The target is a TubC N-terminal docking domain-containing protein from a Bacillota bacterium. The site is a mostly helical surface with a short stretch of loop, mixing hydrophobic and charged side chains.

Target sequence: MVQLNAEDIIRGLKRLKSLAKQDILISSRAPDPELWLKTATARKEKYEALITLVEEHGVQRAYQIALDDYASLVALVPPDSDGSLTYAKGEEQALEIFFKTLGLNGDTLQDARSNRVEVGGA

Starting minibinder, 91 residues: DDDDDEDDFEEFEEIFIRVIKKYDDPEDLKKVARKVLRDFLKSKSSKKAAKKFDKVRGAFQLLVANFDDEFDELYEFYLSFMFEFFKKAKQ

The two are predicted to dock like this:
Amino acid sequence: MVQLNAEDIIRGLKRLKSLAKQDILISSRAPDPELWLKTATARKEKYEALITLVEEHGVQRAYQIALDDYASLVALVPPDSDGSLTYAKGEEQALEIFFKTLGLNGDTLQDARSNRVEVGGA
Amino acid sequence: DDDDDEDDFEEFEEIFIRVIKKYDDPEDLKKVARKVLRDFLKSKSSKKAAKKFDKVRGAFQLLVANFDDEFDELYEFYLSFMFEFFKKAKQ
Repeated sequence: MVQLNAEDIIRGLKRLKSLAKQDILISSRAPDPELWLKTATARKEKYEALITLVEEHGVQRAYQIALDDYASLVALVPPDSDGSLTYAKGEEQALEIFFKTLGLNGDTLQDARSNRVEVGGA
Repeated sequence: DDDDDEDDFEEFEEIFIRVIKKYDDPEDLKKVARKVLRDFLKSKSSKKAAKKFDKVRGAFQLLVANFDDEFDELYEFYLSFMFEFFKKAKQ
């Protein structure tokens, strides 16, 4: 198991949360404001949840919980006119970024950048 | 209007990931992003442009997550790119 620095992960998640908050603020200027607002809100809330998971349970446990959440979201594929799938799309986006961030941070900590963690892997 | 070849326009996310692995200079990132934005603004289809933009947004998020010292500069560029995209999508 690669030992990842939880403080670095949390710092990155906090920056991601700040970017999502900015996306919320500019969403009224988007061509589809409801879509932009809902996906950005979902990303912000997911990053908040991930910060808490890392703080309380560590990176490995947070990663495992995030994988389970992601698998549930990918399984929901009907057309959506009520907006619940739009929120889930924002959650999917945040989780994918989190997995990629873990791969980037893991490479930095381990002297190894040749084996990136992809969605669905560890 | 040729939209059947994803390789005509190298995926922006992969470019940013390669730059993150070799991080030296945010000016190189800006040069790549300006080229992508120019090619994006030439696109005839707002839907195809929106798909490519989602990948660009993902790449910026990865940069923001990994570059403390460059955050303000990358953030200003991100906002500029977002507003150019918004203008394109409204037309």

The binder meets the site mainly through its third and fourth helices. All structures and binding outcomes here are computed, not measured. Each design is built on and compared with the best one so far, which I call the template. Swaps always refer to binder residues.

The first design is G58A, at a helix 3 glycine that only grazes the target's I97. The predicted call is essentially no effect on binding. Alanine grazes I97 too, so its methyl seems to be tolerated without adding useful contact. The template keeps glycine.

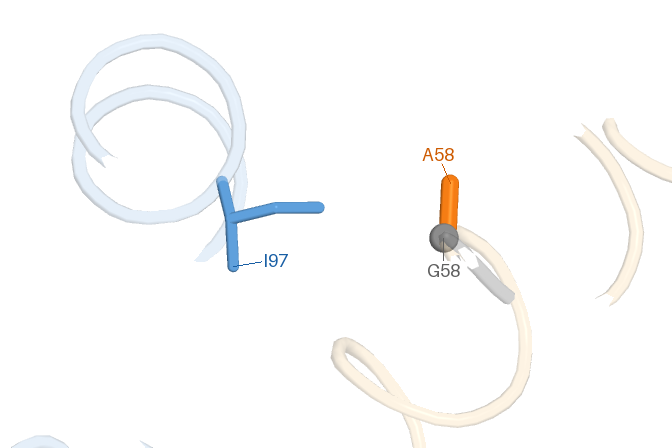
G58A beside the target's I97, with the old side chain in gray, the new one in orange and target residues in blue. The close-ups each come from a single predicted structure, whose polar contacts are dashed; the text counts only contacts that most of the models share.

A65H changes a helix 3 alanine that rests on the target's L16 and hydrogen bonds to its R15 through the backbone. With this swap, predicted affinity falls. The variant has no reliable pose to read contacts from, but a histidine ring is plausibly too bulky for such a close approach. Alanine stays.

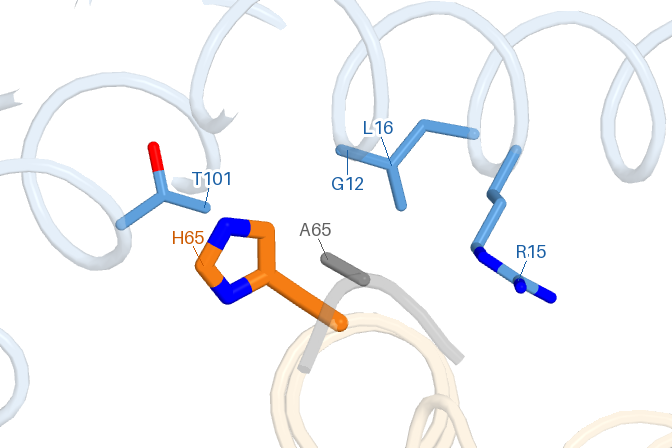
A65H with the target's G12, R15, L16 and T101.

Y75T replaces a helix 4 tyrosine that lies against the target's L19 and Q22 and hydrogen bonds to Q22. Versus the template, it is predicted to be stronger. Threonine keeps only the L19 contact, and the binder's F53 and M82 lose contact with the target's W36 and I26, respectively. These losses don't explain a gain, though a smaller side chain may let the helix settle more comfortably. Y75T goes into the template.

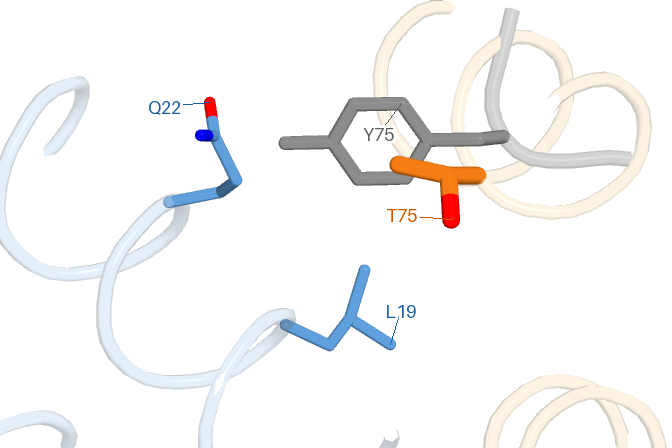
Y75T with the target's L19 and Q22.

K51A trims a helix 3 lysine that has no lasting contact with the target. Grafting it onto the template leaves the modelled grip about the same. Alanine makes no contact either, and although the binder's I20 picks up the target's L104, the swap is not kept.

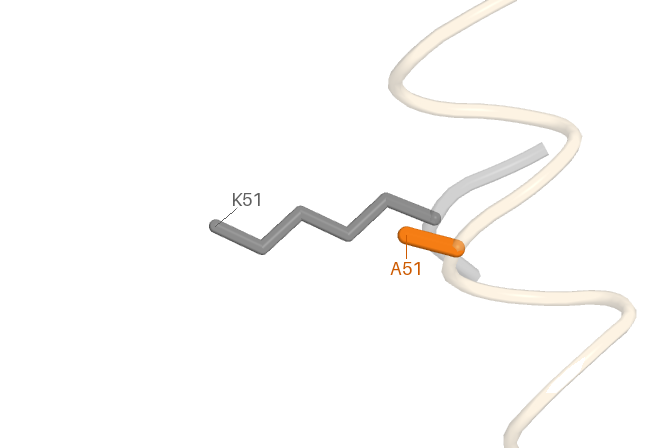
K51A, with no target residue near enough to draw.

K90Y sits at the end of helix 4, where lysine hydrogen bonds to the backbone of the target's R29 and leans on its P31. This complex is predicted to bind far less tightly than the template, and it has no dependable pose. A rigid ring probably cannot copy the way a flexible lysine reaches the backbone at this loop. Lysine stays.

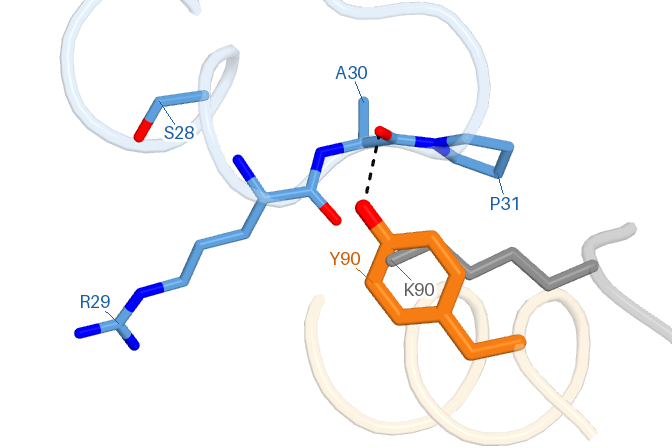
K90Y with the target's S28, R29, A30 and P31.

F53I+F85Y changes phenylalanines in helices 3 and 4. Both touch the target's W36 in the starting design, but neither does so steadily in the current template. The pair wins on predicted affinity and becomes the template. Neither new residue has a steady contact here, so the gain is unexplained and can't be assigned to either swap.

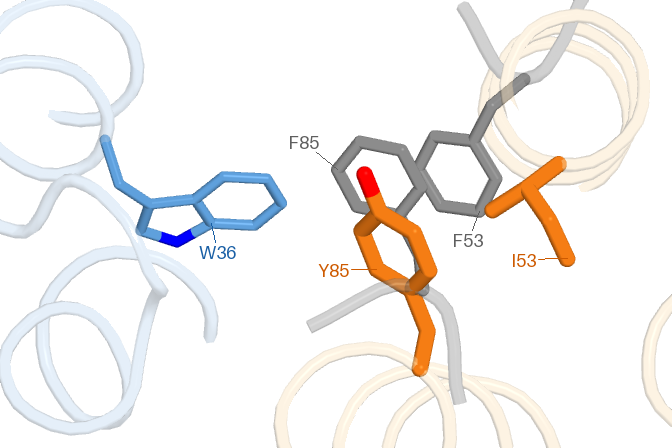
F53I+F85Y near the target's W36.

Y78T+K90E alters helix 4 twice. The binder's Y78 lies on the target's L19 and D23 and hydrogen bonds to D23, while its K90 holds the target's R29 backbone and touches R29 and P31. The predicted call is much weaker binding, with no trustworthy pose. Threonine is probably too short to reach D23, and glutamate cannot donate a hydrogen bond to a backbone carbonyl. Either could be responsible, and both are dropped.

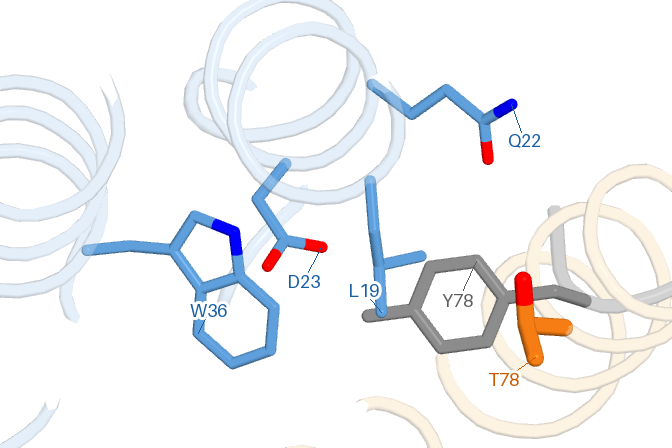
Y78T with the target's L19, Q22, D23 and W36.

P26Y+M82V replaces a helix 2 proline with no regular target contact and a helix 4 methionine resting on the target's W36. With these swaps, computed affinity rises. The binder's Y26 stays off the target, while V82 touches both I26 and W36 there. The binder's R57 gains a salt bridge to the target's D23 and its T75 settles on L19, though its L79 leaves the target's I26. A compact valine may suit that hydrophobic patch, but the tyrosine could also help through the binder's fold. Both carry forward.

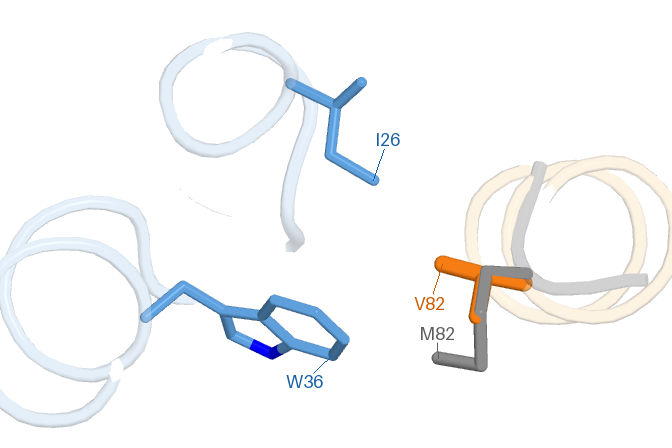
M82V with the target's I26 and W36.

Q61L changes a helix 3 glutamine that sits against the target's L16 and I97 and hydrogen bonds to its Y47. Versus the template, it is predicted to be far weaker. Leucine touches L16, L19 and I97 but cannot make the hydrogen bond. The binder's V64 gains the target's L19, while its L62 loses I97. My inference is that this spot needs a polar tip despite its greasy surroundings. Glutamine stays.

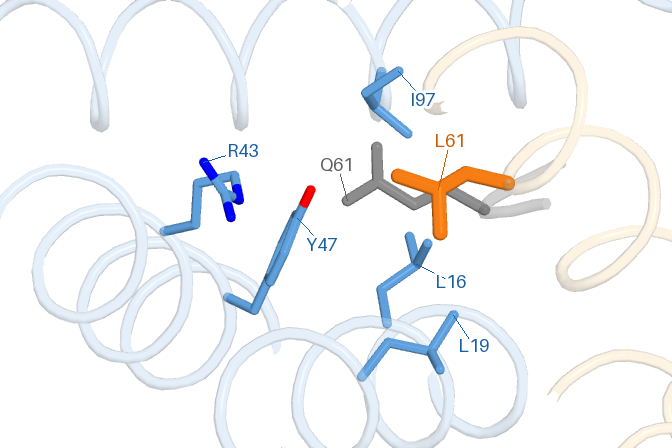
Q61L among the target's L16, L19, R43, Y47 and I97.

K22D+G58A+N66L combines a loop lysine with no steady contact, the glycine grazing the target's I97, and a helix 3 asparagine that just brushes its R15. Grafting the set onto the template improves the predicted grip. The binder's D22 makes no contact and A58 still only grazes, but L66 now lies against the target's L104. That leucine pairing is the likeliest reason, given that G58A alone was about neutral, though K22D is not ruled out. All three are kept.

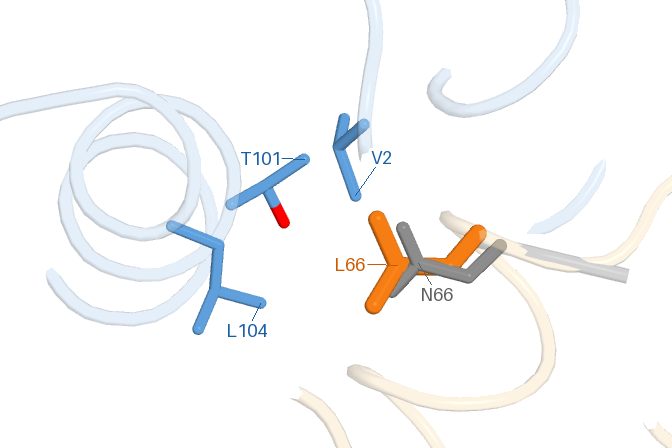
N66L with the target's V2, T101 and L104.

R57N+F71Y+Y85E touches three interface positions. The binder's R57, in helix 3, forms a salt bridge with the target's D23 and lies against W36 and the like-charged R43. In helix 4, F71 rests on the target's R15 and S18, and Y85 now covers its P31 and W36.

This complex is predicted to bind much less tightly than the template. N57 keeps only a hydrogen bond to the target's D23, Y71 touches R15 and bonds to the L19 backbone, and E85 has no steady contact. The binder's V82 also comes off W36, among other shifts. Uncovering that tryptophan looks costly, but blame can't be split, and the set is discarded.

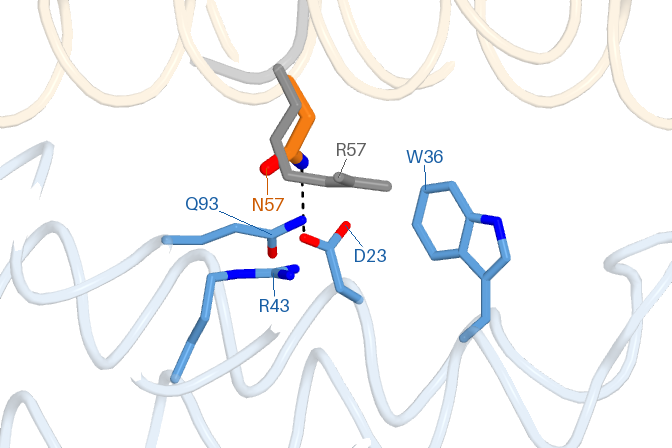
R57N with the target's D23, W36, R43 and Q93.

Q61L comes up again on the newer template, where glutamine still touches the target's L16 and I97 and bonds to its Y47. It loses heavily on predicted affinity, this time without a credible pose. That fits a need for the polar amide, and the template is unchanged.

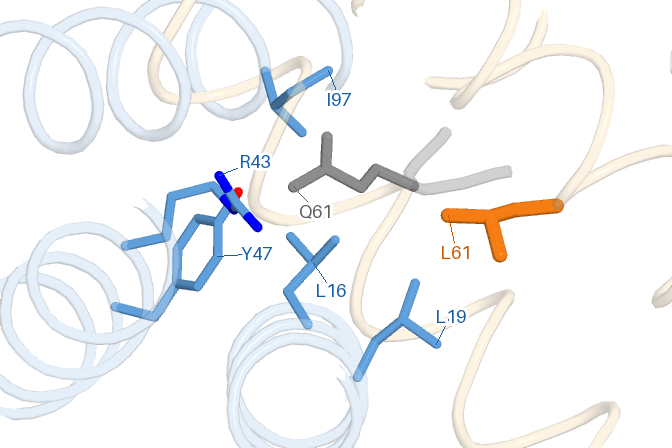
Q61L, laid onto the earlier design's pose, with the target's L16, L19, R43, Y47 and I97.

R57Q+F67M replaces the arginine that contacts the target's D23, W36 and R43, plus a loop phenylalanine that skims its R15. The predicted call is sharply reduced binding, with no clear pose. This is another setback involving a neutral amide at 57, which suggests that arginine's charge or reach matters, although neither design changes it alone. Both swaps are dropped.

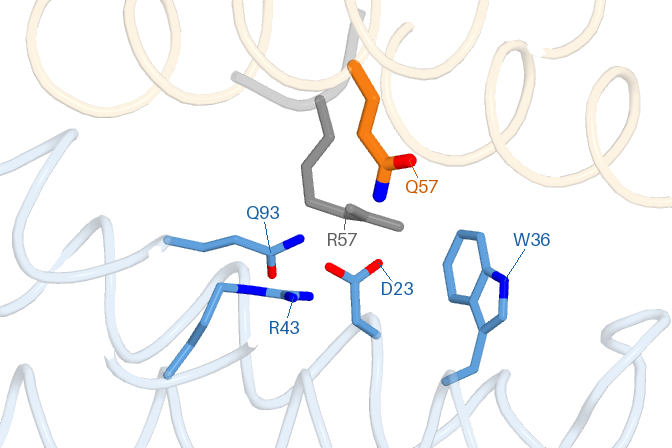
R57Q, laid onto the earlier design's pose, with the target's D23, W36, R43 and Q93.

L79Q changes a helix 4 leucine lying against the target's Q22. With this swap, predicted affinity falls steeply. Glutamine does hydrogen bond to Q22, and the binder's L66 gains the target's T101. However, the binder's Q61 loses its bond to Y47, and its K21 and R57 come off the target's L104 and R43. An exposed hydrogen bond is probably poor compensation for leucine's packing, so leucine stays.

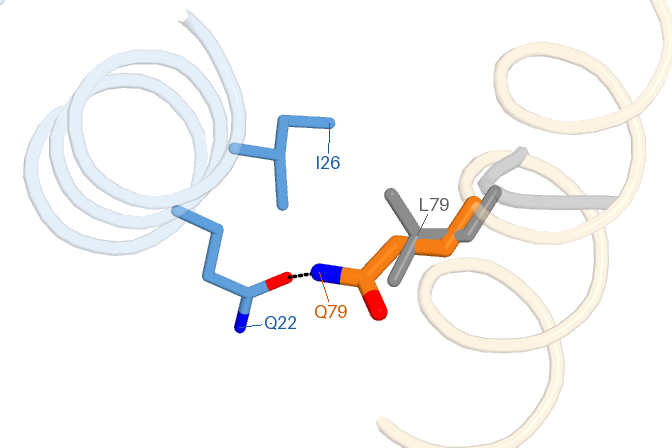
L79Q with the target's Q22 and I26.

E13L+L66F replaces a helix 1 glutamate that forms a salt bridge with the target's K100, and the leucine on its L104. Versus the template, it is predicted to be weaker. L13 has no steady contact. F66 reaches the target's L104 and N105, but the binder's I20 and K21 both leave L104. The lost charge pair, crowding by the ring, or both could account for it. Neither swap is kept.

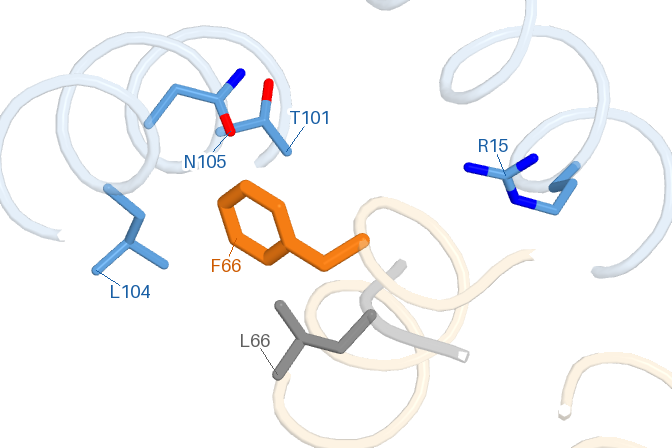
L66F with the target's R15, T101, L104 and N105, the old binder laid onto the new pose.

I53F restores the original residue at a position where isoleucine now touches the target's W36. Grafting it onto the template tightens the modelled grip. Phenylalanine also sits on W36, while the binder's K21, D54 and R57 lose contacts with the target's L104, K89 and R43, respectively. A ring may fit the tryptophan better in this setting. That hints that F85Y drove the earlier paired gain, though the background has changed since. I53F joins the template.

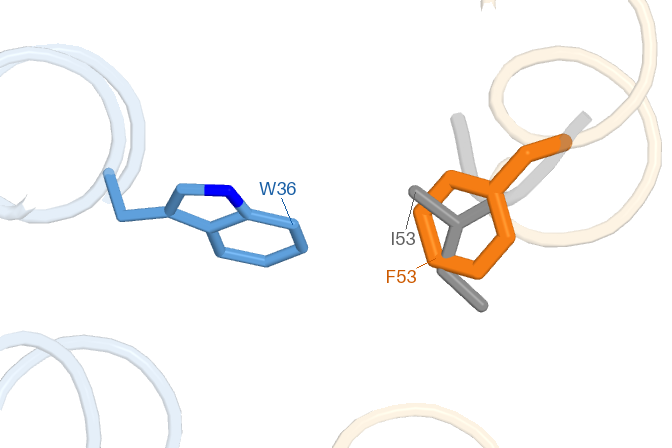
I53F beside the target's W36.

D25K+Q61L pairs a charge reversal in a loop that has no steady target contact with the swap at glutamine 61, which now touches the target's L19 and I97. This complex is predicted to bind far less tightly than the template. K25 makes no contact, and L61 touches L16, L19 and I97. Q61L is the obvious suspect from its solo results, but this template shows no steady Y47 bond to lose, so that bond may not be the whole story. The pair is dropped.

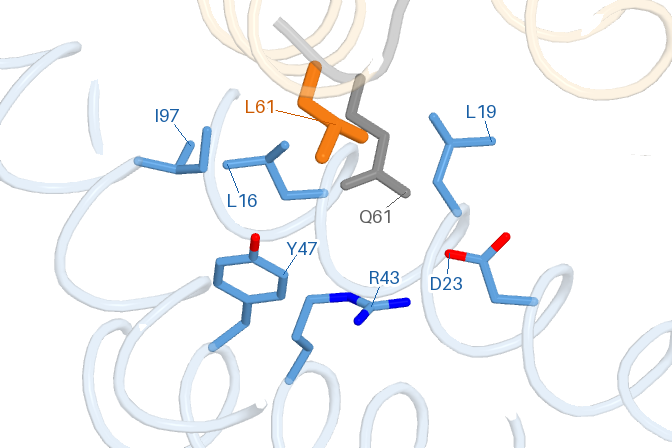
Q61L with the target's L16, L19, D23, R43, Y47 and I97.

Q61L+F71Q changes the same glutamine along with the phenylalanine resting on the target's R15. Against the template, it loses by a wide margin on predicted affinity. L61 touches the target's L16 and I97, and Q71 still meets R15. The binder's A65 and F67 gain contacts with the target's G12 and R15, but its I20, D68 and L79 lose packing on L104, R15 and Q22. Q61L could explain the result by itself, so this says little about F71Q. Neither is kept.

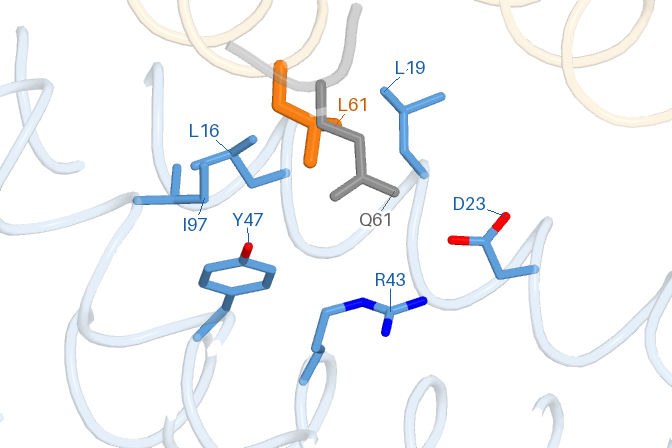
Q61L amid the target's L16, L19, D23, R43, Y47 and I97.

E27K+F71Q reverses the charge of a helix 2 glutamate with no regular target contact and again replaces the ring on the target's R15. The predicted call is a large loss of binding. K27 makes no contact and Q71 stays on R15. The binder's L66 gains the target's T101, while its D68 and T75 stop packing on R15 and L19. Phenylalanine may support the arginine better than an amide does, but E27K could also contribute. The template stands.

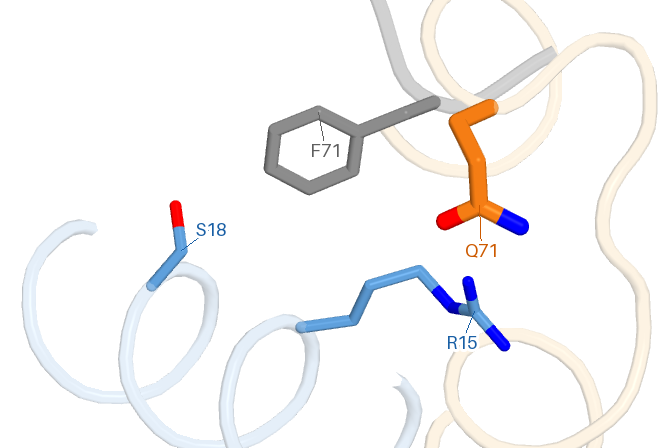
F71Q with the target's R15 and S18.

The best design overall is the template reached with I53F, which is predicted to bind far better than the start and has a confidently modelled interface. Its net swaps are K22D+P26Y+G58A+N66L+Y75T+M82V+F85Y.

Final sequence: DDDDDEDDFEEFEEIFIRVIKDYDDYEDLKKVARKVLRDFLKSKSSKKAAKKFDKVRAAFQLLVALFDDEFDELTEFYLSFVFEYFKKAKQ

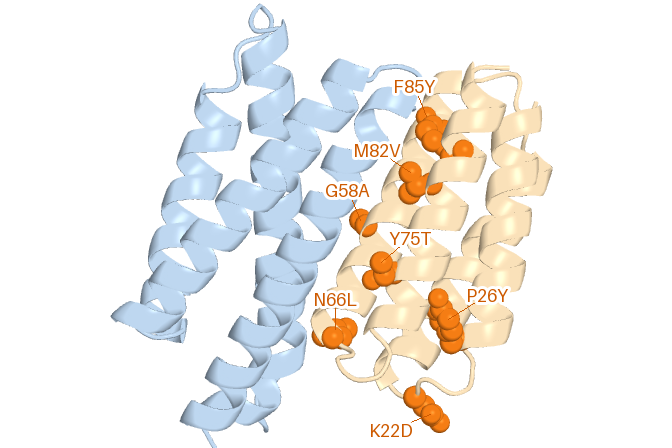
The whole final complex, with the target in pale blue, the binder in pale orange and side chains that differ from the start as orange spheres.

For this target, the predictions favor hydrophobic cover over its I26, P31 and W36, supplied by the binder's F53, V82, F83, Y85 and F86, with K90 reaching the target's R29 backbone. Around the target's R15, L16 and L19, they favor the binder's V64, a small A65, an acidic D68, an aromatic F71 and a compact T75. The binder's L62, L66 and I20 cover the target's L104, and its L79 packs against the target's Q22. Polar groups belong at particular spots on the binder: glutamine at 61, the Y78 hydroxyl toward the target's D23, and probably arginine at 57. Support for 57, 66, 71, 78, 82 and 85 comes from combined swaps, and 20, 62, 64, 68, 83 and 86 are never varied.

The clearest things to avoid, going by single swaps, are leucine at 61, histidine at 65, glutamine at 79 and tyrosine at 90. An extra hydrogen bond or a greasier side chain is not enough by itself to improve predicted binding here, so check what the neighboring residues give up to accommodate it.